Researcher: The target is a glutaredoxin from Euryarchaeota, possibly a single domain of it, and the binder is a 76-residue minibinder.

Target: MDLRIFTTESCSKCERLKQYFLEKEIDFSEVDMTSPESRTELAMNEVFTLSAPVLNFGDEYYTISDLFLDSKLNKELLSGLEEEIDESG

Starting binder: SNVYREILFEALRLISTEIGKIPSLSDEEKAKYIKALFRLAVRFVKEKREQGKVKNLKKDVLSFVRDLIEAVKKAA

Which site are we considering?

Modeller: The target's helical residues P36, E37, R39, T40, A43 and M44, with loop residues E46, F48 and L50. All structures and outcomes here are computed, not measured. Each variant is compared with the template, the best design so far. The starting binder has no reliably predicted placement on the target.

Researcher: Does K48D hurt the binder's predicted binding?

Modeller: Yes, it hurts. It reverses a charge in helix 2, but neither version docks convincingly, so no contact explains the drop.

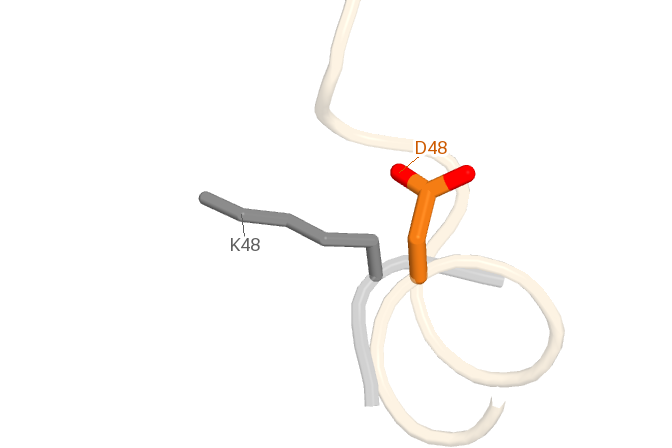
K48D, with the old binder laid onto the new pose and no target residue near enough to draw; close-ups show old side chains in gray, new ones in orange and target residues in blue. The close-ups each come from a single predicted structure, whose polar contacts are dashed; only those that persist from model to model count as bonds in the text.

Researcher: Does L68N make it a weaker binder?

Modeller: Yes, weaker in the prediction. Helix 3 trades a hydrophobic side chain for a polar one, and the placement stays uncertain.

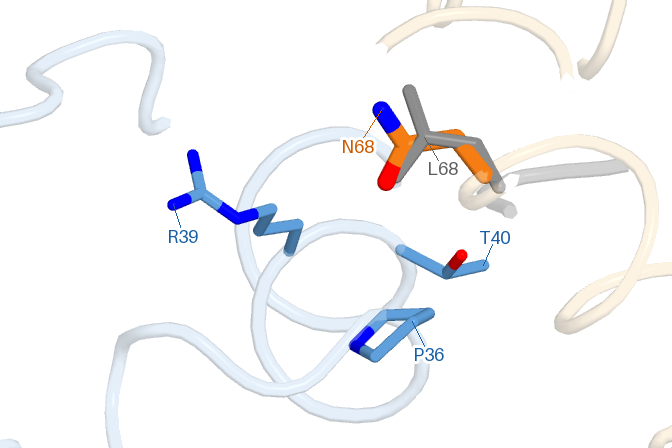
L68N with target P36, R39 and T40.

Researcher: How would binding shift with A36P+E47K?

Modeller: It is predicted to weaken. Proline could disrupt helix 2, but a charge flips too, and there are no dependable contacts to judge by.

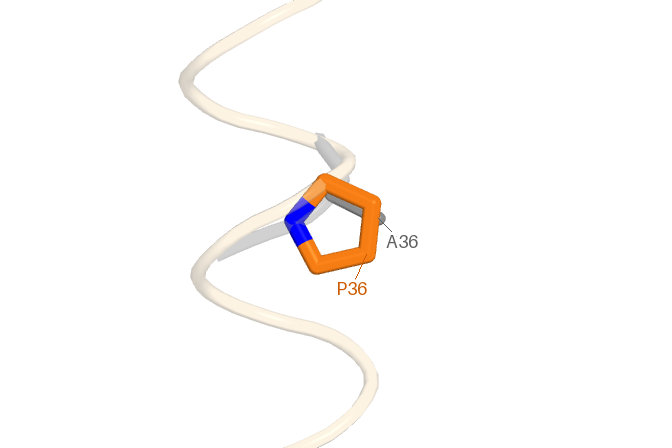
A36P, with the old binder laid onto the new pose and no target residue in range.

Researcher: Tell me whether F64L+V72E gains or loses affinity.

Modeller: It loses predicted affinity. Helix 3 gives up an aromatic ring and acquires a charge, without finding a definite position on the target.

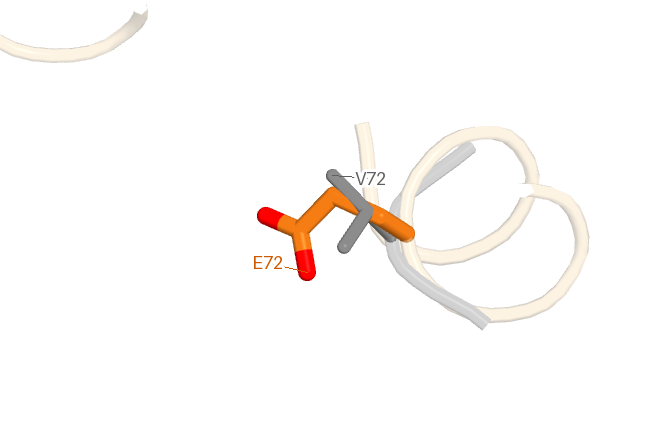
V72E, with the old binder laid onto the new pose and no target residue nearby.

Researcher: Does Y33F hurt binding?

Modeller: Yes, according to the model. Only a hydroxyl in helix 2 is removed, and with the docking unresolved I cannot say why that matters.

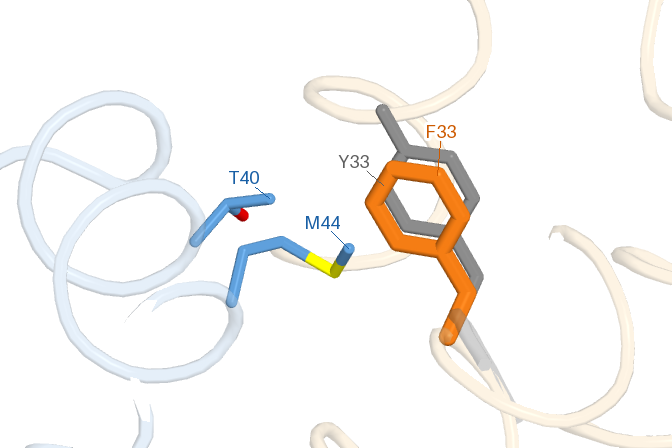
Y33F with target T40 and M44.

Researcher: Is K32L+R39K+F44M+L68F a weaker binder?

Modeller: Yes, it is expected to be weaker. Three mutations fall in helix 2 and one in helix 3. No trustworthy interface emerges, and their effects cannot be separated.

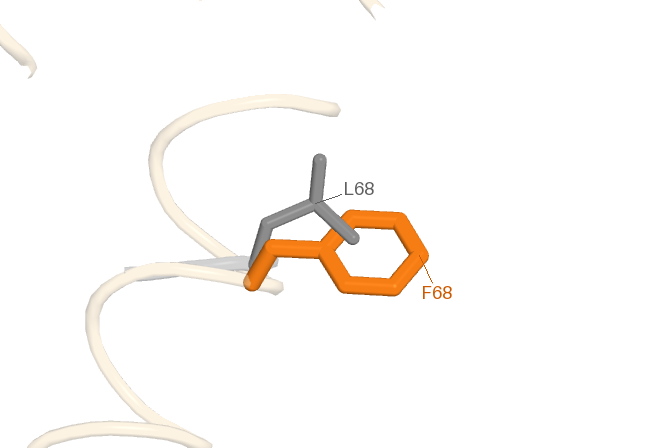
L68F, with the old binder laid onto the new pose and no target residue in range.

Researcher: What would L40Q+A71I do to binding?

Modeller: The prediction is that it weakens. Helix 2 becomes more polar and helix 3 bulkier, while the binding mode remains unsettled.

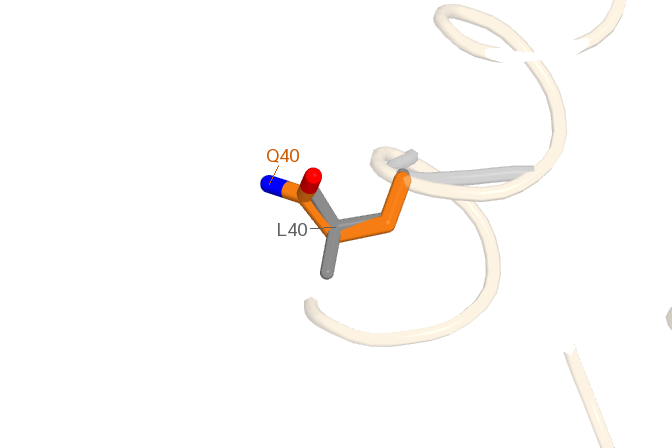
L40Q, with the old binder laid onto the new pose and no target residue nearby.

Researcher: Does E47M+A71N gain or lose affinity?

Modeller: It loses computed affinity. Helix 2 sheds a charge and helix 3 gains an amide, again with no reliable contacts to interpret. The starting binder remains the template.

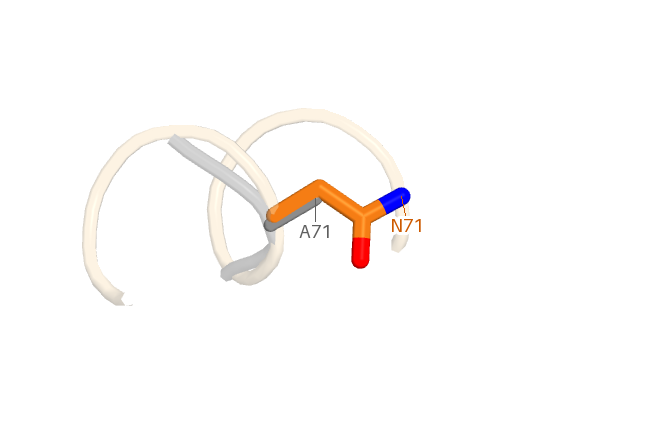
A71N, with the old binder laid onto the new pose and no target residue in range.

Researcher: Does F9L hurt binding?

Modeller: No, it is predicted to help, and this variant becomes the template. The binder now docks credibly, though L9, in helix 1, makes no persistent contact with the target. The smaller side chain may let the binder's own helices fit together better.

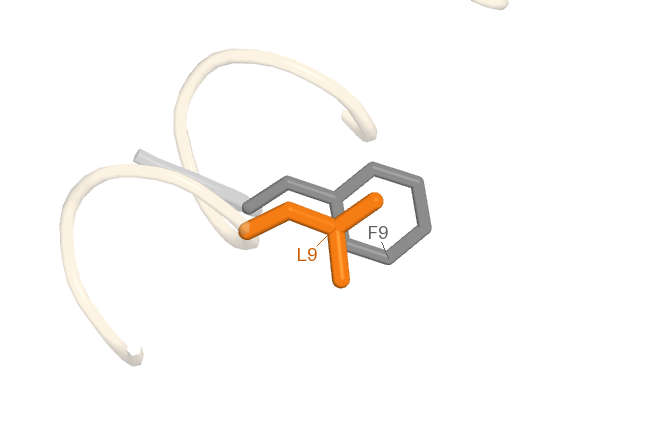
F9L, with no target residue close enough to draw.

Researcher: Would R39Y make it a weaker binder?

Modeller: Yes, far weaker in the model. The binder's R39, in helix 2, forms a salt bridge with target E46 and rests against target F48. With tyrosine, the docking becomes uncertain again. Arginine probably suits this spot because it offers both a positive charge and a long chain to lay against a ring, whereas tyrosine is uncharged.

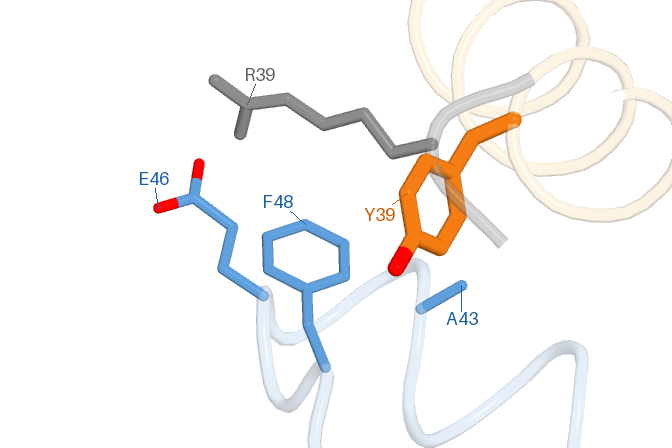
R39Y with target A43, E46 and F48.

Researcher: How would binding shift with V3I+R43Q+F44Y+K48D?

Modeller: It is predicted to strengthen, and all four carry forward. Binder positions 43 and 44, in helix 2, lie against target L50 both before and after. Position 3, in helix 1, and position 48 have no lasting target contact. Removing positive charges may ease repulsion within the binder, but no mutation can be singled out. K48D alone fares worse in the starting binder, so context may matter.

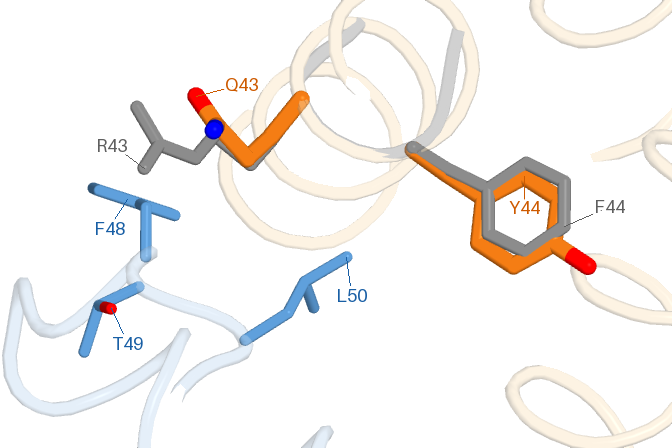
R43Q and F44Y with target F48, T49 and L50.

Researcher: Tell me whether Y33L+L37I+R39V+D67F gains or loses affinity.

Modeller: It loses a great deal of predicted affinity, along with any clear placement. In the template's helix 2, Y33 covers target T40 and M44, L37 grazes T40, and R39 leans on F48. D67, in helix 3, meets target P36. All four thus border the target, and the two new β-branched side chains also suit a helix poorly, so the cause may be shared.

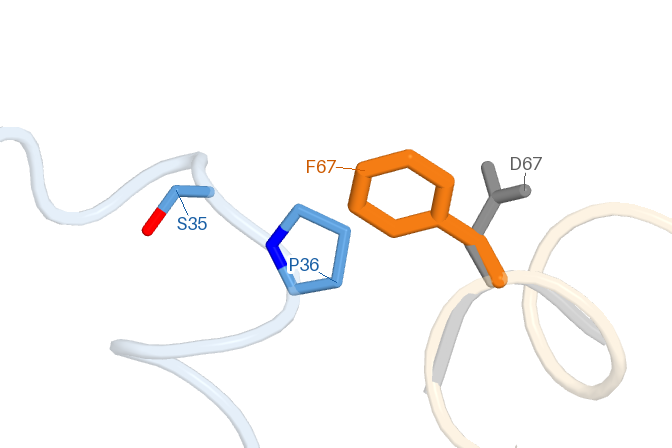
D67F with target S35 and P36, the variant laid onto the earlier design's pose.

Researcher: Does K32R+K74R hurt binding?

Modeller: No, the model says it helps, and both join the template. Binder position 32, in helix 2, stays against target M44. In helix 3, K74 has no consistent target contact, whereas R74 forms a salt bridge with target E37. Arginine's reach and broad charged tip plausibly explain the gain, though neither mutation is tested alone.

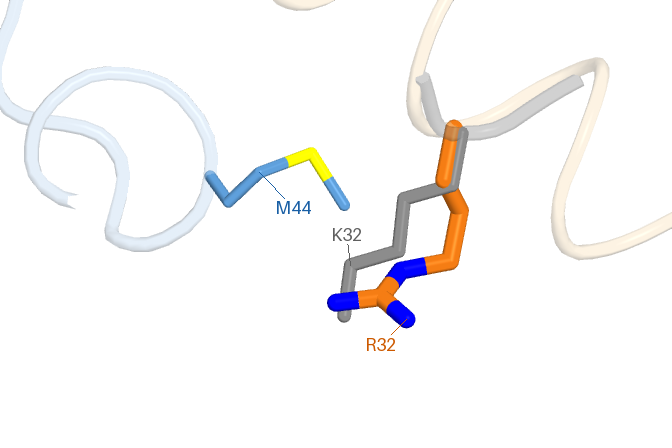
K32R with target M44.

Researcher: Is I15L a weaker binder?

Modeller: Not weaker; it is predicted to be stronger, and becomes the template. Neither side chain at this helix 1 position steadily touches the target, but the binder's L37 now settles against target T40. Leucine may adjust the internal packing that positions helix 2.

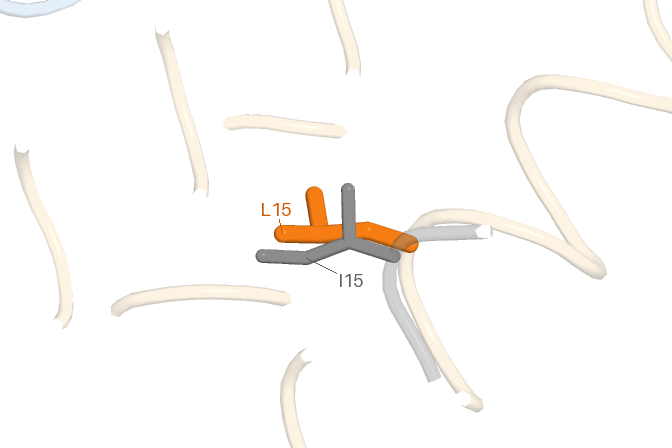
I15L, with no target residue close enough to draw.

Researcher: How would binding shift with R32Y?

Modeller: It is expected to weaken sharply. Tyrosine keeps the contact with target M44 and adds a hydrogen bond to that residue's backbone, but the binder's neighbouring Y33 loses its contact with target T40. The rigid ring may displace this part of helix 2, and losing a positive charge near an acidic target may also cost something. An extra hydrogen bond does not guarantee a better design.

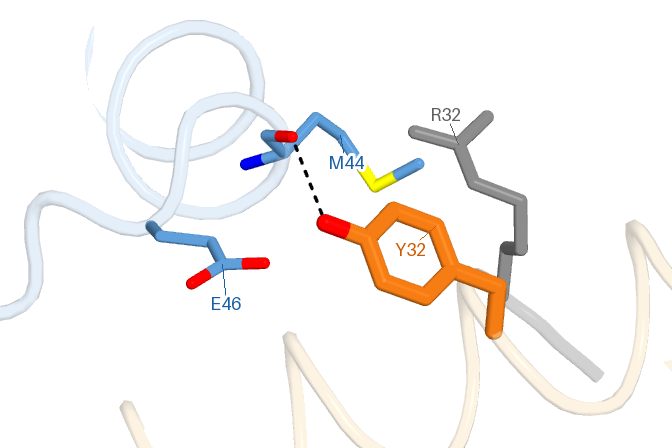
R32Y with target M44 and E46.

Researcher: Does L40Q+L68W gain or lose affinity?

Modeller: It loses heavily in predicted affinity. The binder's L40, in helix 2, nestles among target R39, A43, F48 and L50. Glutamine keeps R39 and A43 and hydrogen-bonds to R39, including its backbone, but lets go of F48 and L50. In helix 3, W68 meets target P36 and R39 just as L68 does. Lost hydrophobic packing is a plausible cause, and the earlier L40Q variant also fares worse. Both carry a second mutation, however, and tryptophan's bulk could contribute here.

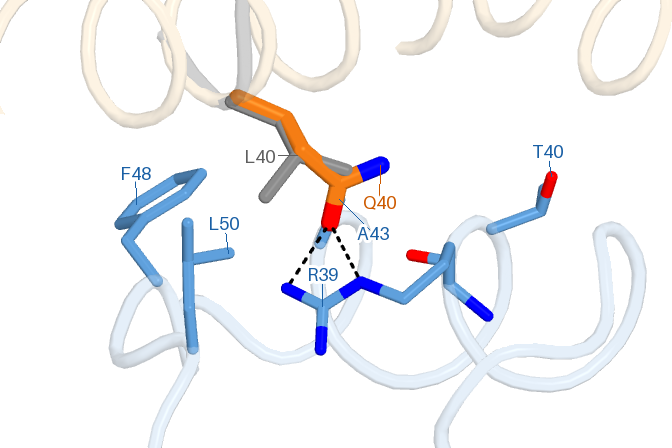
L40Q with target R39, T40, A43, F48 and L50.

Researcher: Does S16T+D27P hurt binding?

Modeller: No, it improves predicted binding, and both are kept. Neither position 16, in helix 1, nor position 27, in helix 2, holds a target contact before or after, so the interface offers no explanation. Proline may steady the start of helix 2, where it is better tolerated than mid-helix.

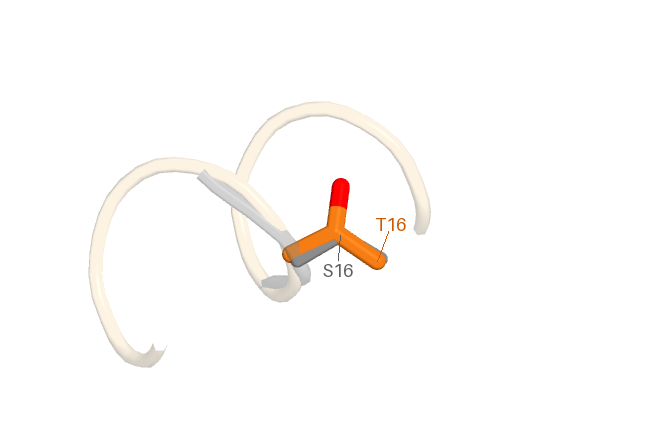
S16T, with no target residue close enough to draw.

Researcher: Which design is best overall?

Modeller: That last variant, carrying V3I+F9L+I15L+S16T+D27P+K32R+R43Q+F44Y+K48D+K74R. It is predicted to bind far better than the starting design, with a confidently modelled interface.

Final binder: SNIYREILLEALRLLTTEIGKIPSLSPEEKARYIKALFRLAVQYVKEDREQGKVKNLKKDVLSFVRDLIEAVKRAA

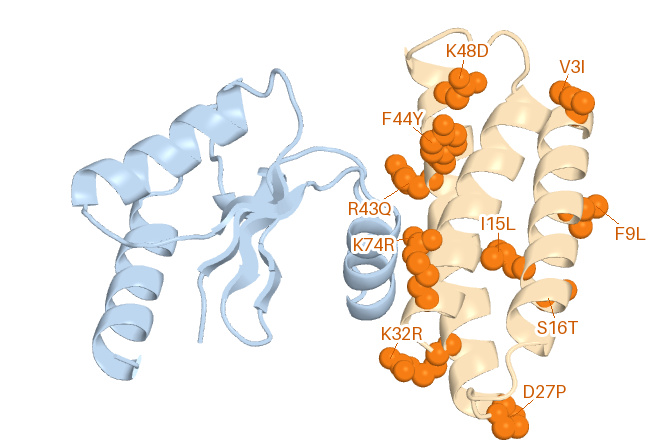
The final complex, with the target pale blue, the binder pale orange and side chains that differ from the start as orange spheres.

Researcher: What does this target want from a binder?

Modeller: The predictions favor hydrophobic packing flanked by arginines. In binder helix 2, L40 supplies a nonpolar side chain against target R39, A43 and F48. Aromatic Y33, small A36 and L37 together cover target T40, A43 and M44, with R32 also against M44. Binder Q43, Y44 and E47 lie against target L50. From helix 3, D67, L68 and A71 gather around target P36. Long, positive side chains reach the target's acids, binder R39 pairing with E46 and R74 with E37.

Away from the target, the models favor leucine at binder positions 9 and 15, probably for internal fit. They disfavor tyrosine at 32 or 39 and, less certainly, glutamine at 40. Avoid giving up a salt bridge, or trading close packing for new hydrogen bonds.